Student: The target is prefoldin subunit 3 from Arthropoda: MSSEPVINSVGIPTAEFLQDVDAFMQKPENNSATEVIKRLDELYMKYKFMEQNLHLKKSKLLQQYPDIEKNLEILKTLKDKHTKNEEMDANYQLDYHLYTRAIVPPTDKVSLWLGANVMLEYSIQEAEELLNKNLIQAERSLKQIELDMDFLKDQITTTEVNMARVYNWDVRKRTVEQASKDQTKDEQKILE

The starting minibinder is: GIMTREELKKLIKEVVFALKYRGRDDKEVFKLAMSFFKKKKNYDLTDKELKELIKEVIKEYNQ

Computed backbone of the complex, before any changes:
Amino acid sequence: MSSEPVINSVGIPTAEFLQDVDAFMQKPENNSATEVIKRLDELYMKYKFMEQNLHLKKSKLLQQYPDIEKNLEILKTLKDKHTKNEEMDANYQLDYHLYTRAIVPPTDKVSLWLGANVMLEYSIQEAEELLNKNLIQAERSLKQIELDMDFLKDQITTTEVNMARVYNWDVRKRTVEQASKDQTKDEQKILE
Amino acid sequence: GIMTREELKKLIKEVVFALKYRGRDDKEVFKLAMSFFKKKKNYDLTDKELKELIKEVIKEYNQ
């Protein structure tokens, strides 16, 4: 699943607190409390979906980050071995639980798996530059995810409060309308 | 305009109710309510006074 766009505080729909619920409900588009609450609940679910996607993206980045660091460490070792014209011992996995020793000759090239069934050969320097760029990008993404998650928490809270305020407005409206109907019904009874 | 302490407490009760209704525990409710009201800044309480008022409302809700 591709990551959702990172939503910043400027680009995300802002949930506005309903200070004057009466004025809000008098607007033509808001003539039904049931419909307003449904729209707010849909917005709430949107925010929760965005939050869940950010959690998944964060989890994936946190799993990938150590692998990038390990690759950079190995590249540093290979670079040093190449400079010294020395071999490197490695354990090669032949099958589950079965390894053999392998000798890696001094080398100035590595192959990187780029995804989508693509593997390309790079110089050690090119590989280091790419992986450092990826590391920096992962760090930037993690910082932005934390900011977006904090922003989403505020929007979720505001939306929850707005739903409660519209609900309470509707309960109060129904109470007033019922009292008016009971008075009218009693007046009609008397006249009969 | 600037909310009186009584108006602020009434709004805090509404916020606490909404958050508790959604199933949040007291710690989360306190954290979210503090964030919500600190951004509004339309009251004459210090952060310490706001903190105490929110704690008072949460305690009253649980009774």
């Amino acid at each position: 699943m591709s990551s959702e766009p990172v939503i910043n505080s400027v680009g995300i729909p802002t949930a506005e607190f309903l200070q004057d619920v009466d004025a809000f409900m008098q607007k033509p588009e808001n003539n039904s409390a049931t419909e307003v609450i449904k729209r707010l609940d849909e917005l709430y679910m949107k925010y929760k979906f965005m939050e869940q996607n950010l959690h998944l993206k964060k989890s994936k980045l946190l799993q990938q980050y150590p692998d990038i660091e390990k690759n950079l460490e190995i590249l540093k070792t290979l670079k040093d071995k190449h400079t010294k014209n020395e071999e490197m011992d490695a354990n090669y996995q032949l099958d589950y639980h079965l390894y053999t020793r392998a000798i890696v000759p001094p080398t100035d090239k590595v192959s990187l798996w780029l995804g989508a069934n693509v593997m390309l050969e790079y110089s050690i320097q090119e590989a280091e530059e790419l992986l450092n760029k990826n590391l920096i990008q992962a760090e930037r993404s993690l910082k932005q995810i934390e900011l977006d998650m904090d922003f989403l928490k505020d929007q979720i809270t505001t939306t929850e409060v707005n739903m409660a305020r519209v609900y309470n407005w509707d309960v109060r409206k129904r109470t007033v309308e019922q009292a008016s109907k009971d008075q009218t019904k009693d007046e009609q009874k008397i006249l009969e | 305009g600037i909310m009186t302490r009584e108006e602020l407490k009434k709004l805090i009760k509404e916020v606490v109710f909404a958050l508790k209704y959604r199933g949040r525990d007291d710690k989360e409710v306190f954290k979210l309510a503090m964030s919500f009201f600190k951004k509004k800044k339309n009251y004459d309480l210090t952060d310490k006074e706001l903190k105490e008022l929110i704690k008072e409302v949460i305690k009253e809700y649980n009774q």

Tutor: Nothing here is measured; all structures and effects on binding are computed predictions.

Student: Is predicted binding preserved with the binder mutation F36A?

Tutor: No, it's greatly reduced. F36, on the binder's second helix, rests against target F17, T157 and T158. Alanine probably leaves that space unfilled.

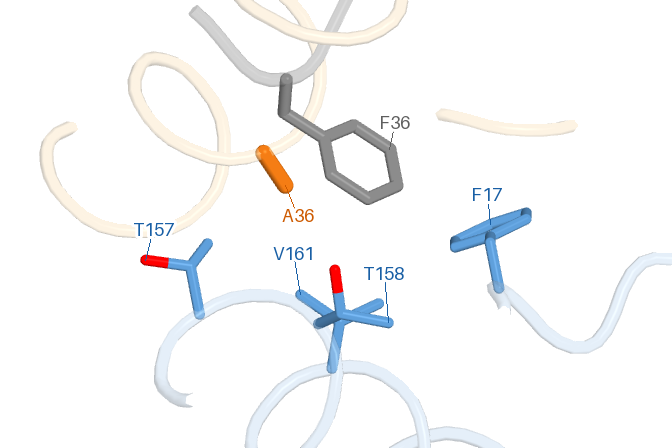
F36A, with the old side chain gray, the new one orange, and target F17, T157 and T158 blue. In every panel, a dashed line is a polar contact in that particular model; the text goes by what most predictions agree on, which may be fewer bonds.

Student: Weaker or stronger with E14Y+K40M?

Tutor: Much weaker, by prediction. Binder E14 forms a salt bridge with target R165, and binder K40 lies against target F17. Either change could be responsible.

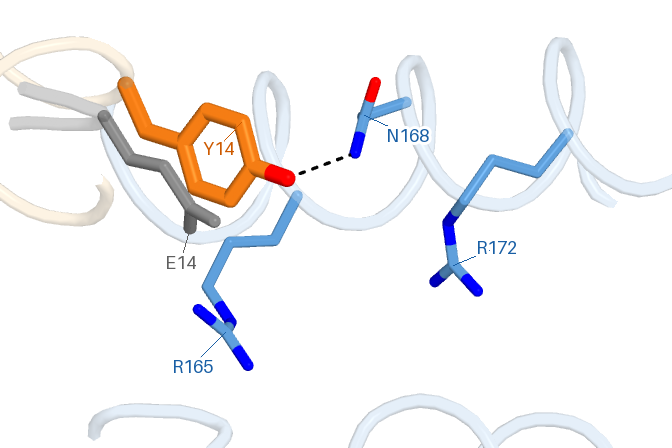
E14Y beside target R165, N168 and R172.

Student: How does L32V+F36D rank against the incumbent, our best design so far?

Tutor: Far below in predicted binding. Binder L32 only grazes target T157. A charged aspartate beside target F17's nonpolar ring seems the likelier problem, though the mutations aren't separated.

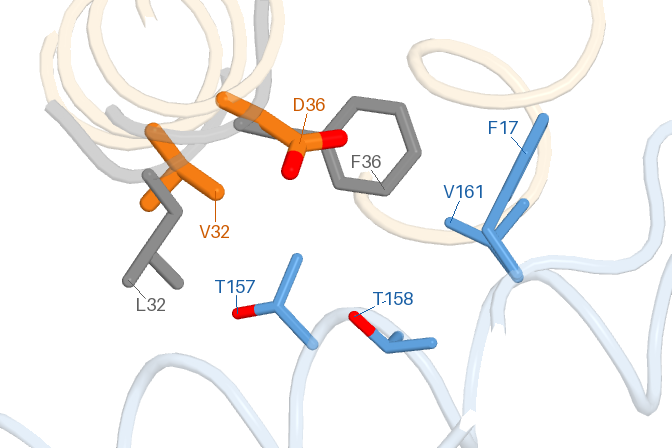
L32V+F36D near target F17, T157 and T158.

Student: Does binding hold up with L11V?

Tutor: No, it's predicted to drop. L11, on the binder's first helix, meets target F17. Valine is also nonpolar, but may be too short to reach.

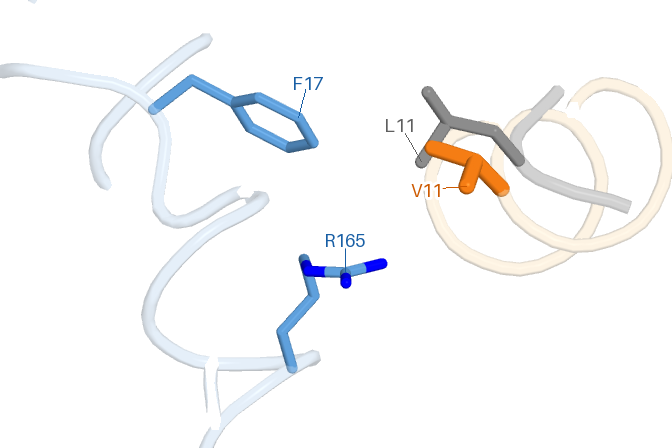
L11V with target F17 and R165.

Student: Weaker or stronger with E14Y alone?

Tutor: Much weaker in the prediction, even without K40M. Neutral tyrosine cannot keep the first helix's salt bridge to target R165, which plausibly explains the loss.

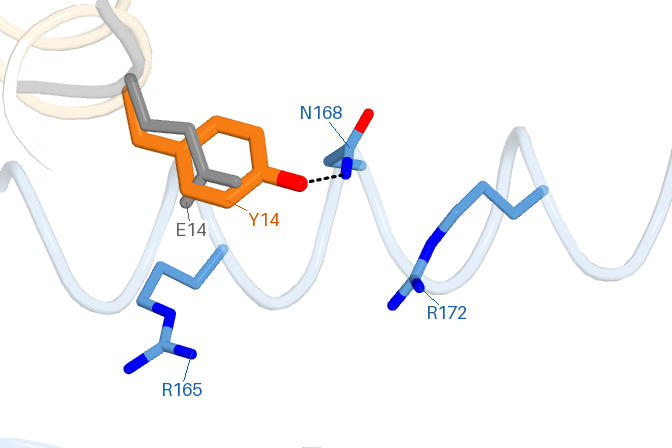
E14Y facing target R165, N168 and R172.

Student: Where does A18F+K40R rank?

Tutor: Below the incumbent in modelled binding. Binder A18 sits against target V161, where a ring may not fit. The binder's contact with target F17 through K40 could change too, so the cause is uncertain.

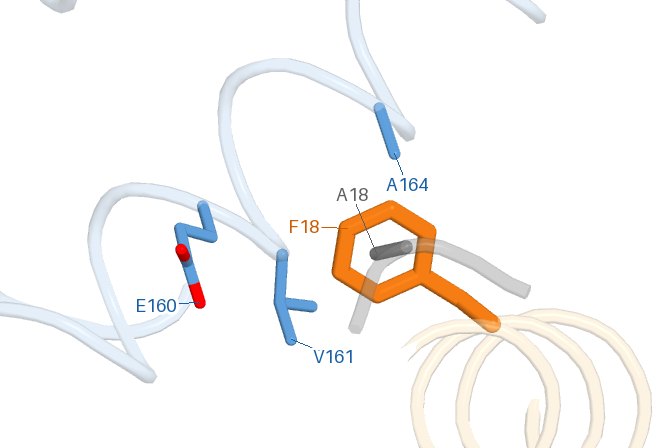
A18F beside target E160, V161 and A164.

Student: Is binding preserved with E14F?

Tutor: No, it's predicted to fall, though less than with tyrosine. Both rings lack the negative charge that target R165 appears to favor.

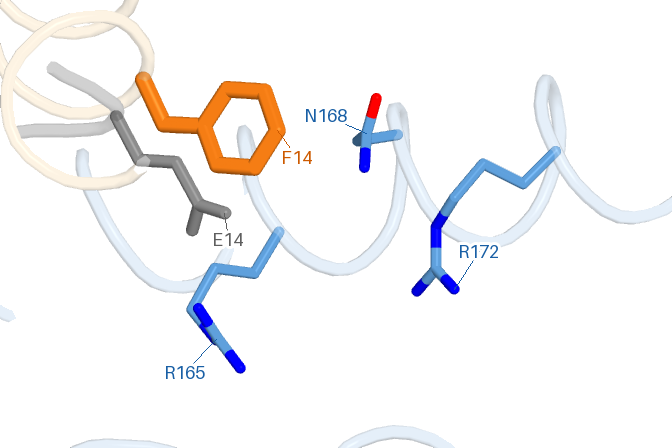
E14F near target R165, N168 and R172.

Student: Weaker or stronger with R22H+K40R?

Tutor: Stronger, as computed, so this candidate becomes the incumbent. On the binder's first helix, H22 still lies against target Y44 and E160, but loses arginine's salt bridge to the latter. Binder R40 only brushes target F17 and T158. These contacts don't explain the gain, and neither mutation can take sole credit.

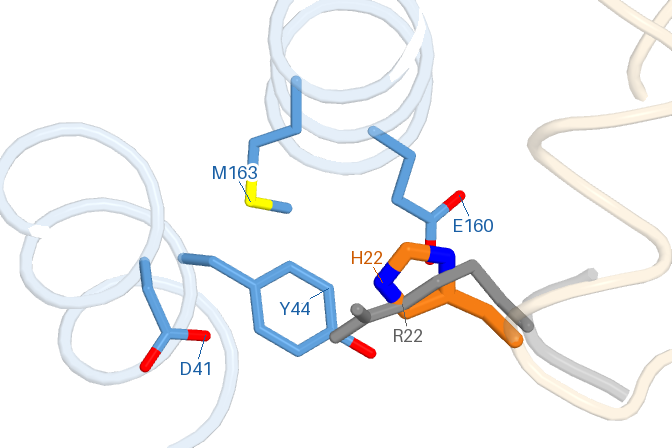
R22H with target Y44, E160 and M163.

Student: How does V15W+F36Q compare with that incumbent?

Tutor: Its predicted binding ranks far below. Binder V15 and F36 both touch target V161, with the ring also covering target F17 and T157. Tryptophan may crowd this patch, while polar glutamine may cover it poorly.

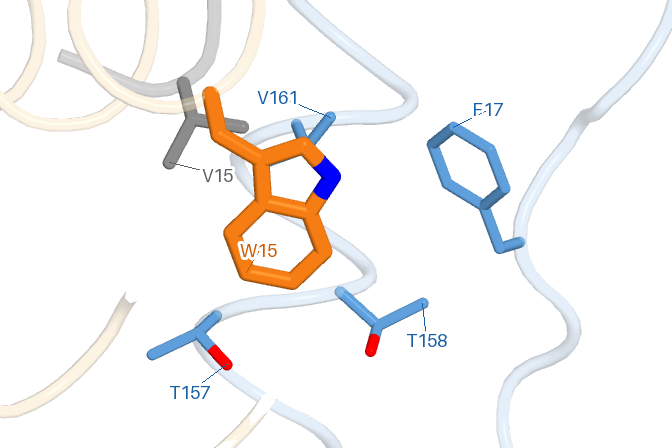
V15W near target F17, T157 and V161.

Student: Is binding maintained with A18L+K31L?

Tutor: No, a large loss is predicted. Binder K31 has no consistent partner on the target, so suspicion falls on enlarging binder A18 against target V161, though this pair cannot settle it.

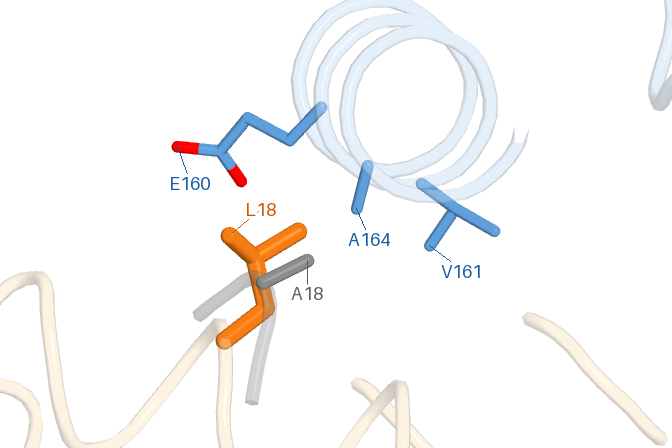
A18L beside target E160, V161 and A164.

Student: Weaker or stronger with F30L+L32M?

Tutor: Stronger by prediction, and both second-helix mutations carry forward. Binder position 30 makes no lasting target contact before or after. Binder M32 keeps light contact with target K153 and T157 and also reaches I156, while binder E28 gains a salt bridge to target K153. The helix may sit more favorably, through either mutation or both.

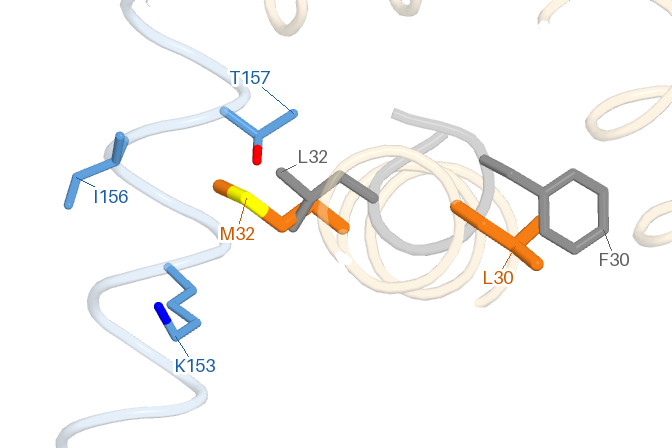
F30L+L32M with target K153, I156 and T157.

Student: Where does R24L+F36Y rank?

Tutor: Far below the incumbent in expected binding. R24, in a binder loop, pairs with target E160, although it also lies near the target's positive K48. Leucine removes both attraction and repulsion. Tyrosine adds a hydroxyl that may be awkward to bury by target F17 and T157. Either could hurt.

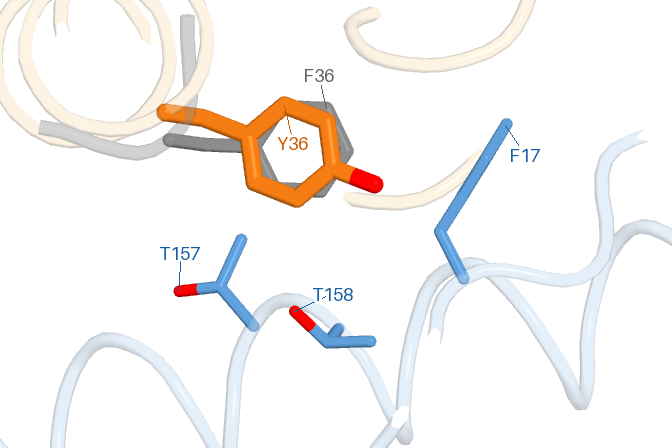
F36Y near target F17, T157 and T158.

Student: Is binding preserved with A18L alone?

Tutor: No, it's predicted to fall sharply. Binder A18 nestles against target E160 and V161. Every candidate enlarging it fares worse, which suggests little spare room.

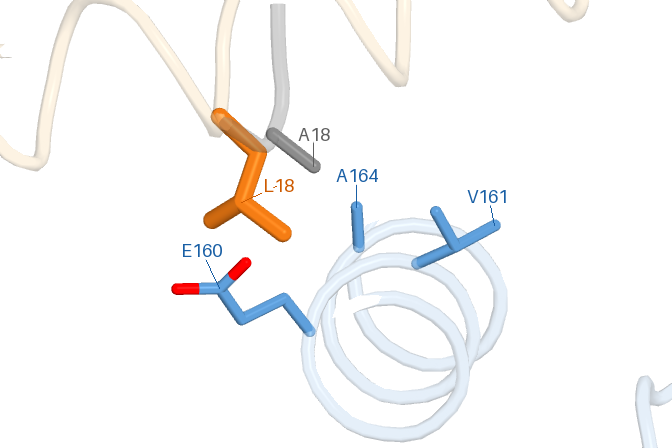
A18L facing target E160, V161 and A164.

Student: Weaker or stronger with L11E+L19F?

Tutor: Neither: predicted binding is about the same, and the incumbent stays. Binder position 11 leaves target F17 and skims Q19 and R165. Binder F19 keeps leucine's contact with target T157 and adds V161.

Elsewhere, binder E14 settles against target R165 and hydrogen-bonds to N168, while binder F36 trades target T157 for V161. The binder's E28 salt bridge to target K153 disappears, as does its S35 hydrogen bond to target D154. Gains and losses may cancel.

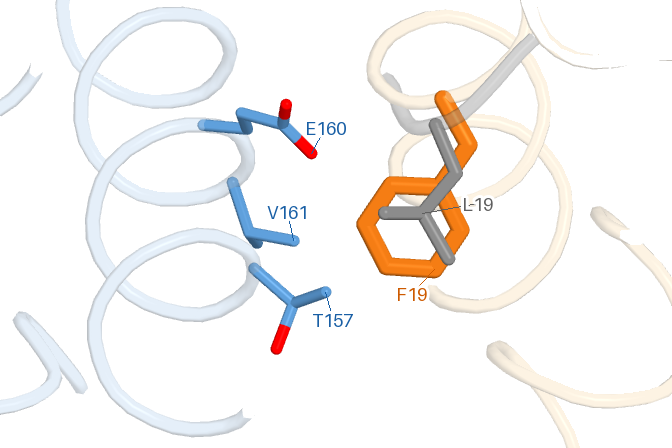
L19F with target T157, E160 and V161.

Student: How should R24K+K39N be ranked?

Tutor: Far below the incumbent, by prediction. Binder R24 and K39 form salt bridges with target E160 and D154, respectively. Lysine at 24 keeps the charge but alters its reach and geometry, while asparagine at 39 is shorter and neutral. Both pairings may suffer.

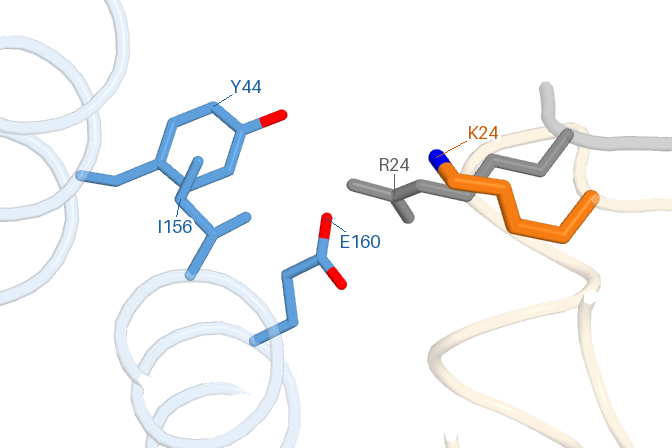
R24K near target Y44, I156 and E160.

Student: Does binding hold with L11Y+R40Y?

Tutor: No, modelled binding is greatly reduced. Binder L11 rests on target F17, and binder R40 lightly touches target F17 and T158. Two added rings might crowd that area, but with no reliable placement for this candidate, that is conjecture.

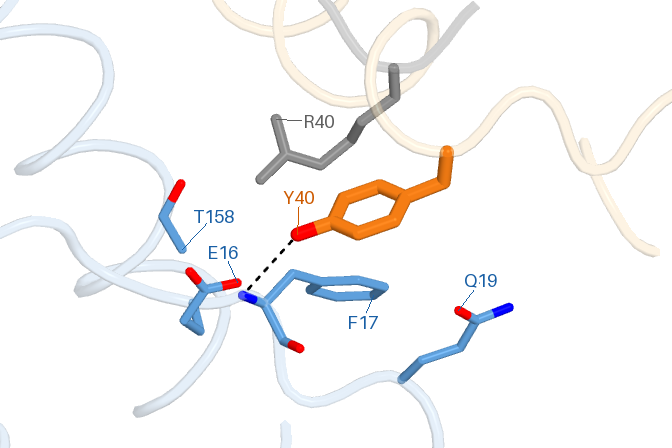
R40Y beside target E16, F17, Q19 and T158.

Student: Weaker or stronger with F36W?

Tutor: Stronger in the prediction, making it the incumbent. Tryptophan keeps the packing against target F17 and T157 and adds a hydrogen bond to T158. A broad ring with an NH donor seems well suited to this partly polar patch. Binder K39 gains a salt bridge to target D150 and a hydrogen bond to that residue's backbone. Target D154 gains a salt bridge with binder R40 but loses its hydrogen bond with binder S35.

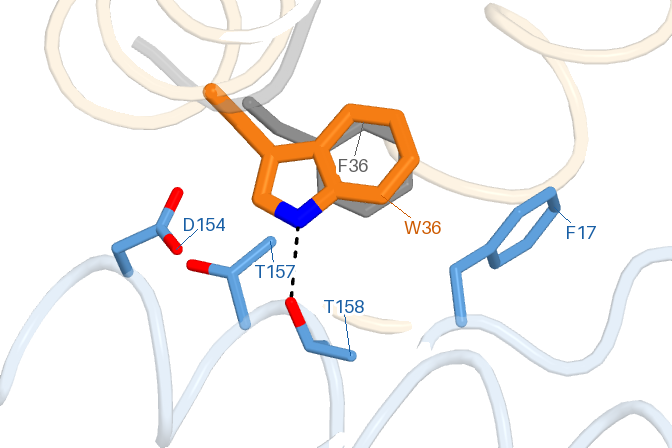
F36W with target F17, D154, T157 and T158.

Student: Which design is best overall?

Tutor: The one carrying R22H+F30L+L32M+F36W+K40R. It is predicted to bind far better than the start, with a confidently modelled interface: GIMTREELKKLIKEVVFALKYHGRDDKEVLKMAMSWFKKRKNYDLTDKELKELIKEVIKEYNQ

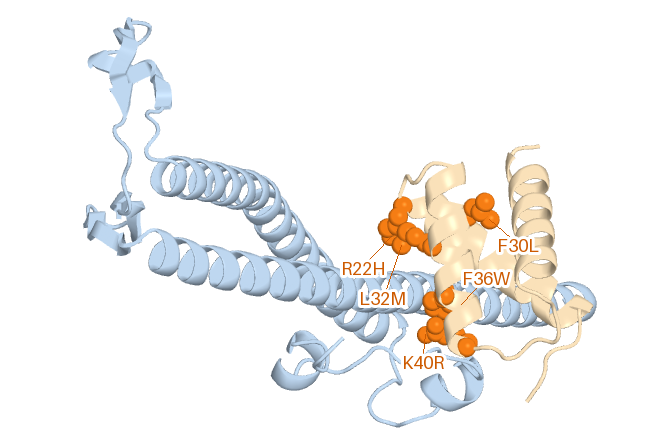
The final complex, with the target pale blue, the binder pale orange, and side chains that differ from the start as orange spheres.

Student: What does this target want from a binder?

Tutor: The predictions favor nonpolar cover over target F17, T157 and V161, supplied by binder L11, V15, A18, L19 and W36. Tryptophan does best among the residues tried at 36, and position 18 appears to need a small side chain.

Around that patch, they favor complementary charges: binder E14 with target R165, binder R24 with target E160, binder E28 with target K153, and binder K39 and R40 with target D150 and D154. Of these, only E14 is mutated alone. Binder H22 against target Y44 and binder M32 against target K153 also fit, though each arrives with a second mutation.

The predictions argue against stripping the binder's ring at 36, enlarging A18, swapping E14 for an aromatic residue or shortening L11 to valine. Aspartate, glutamine and tyrosine at 36 also look risky, though each appears only alongside another mutation.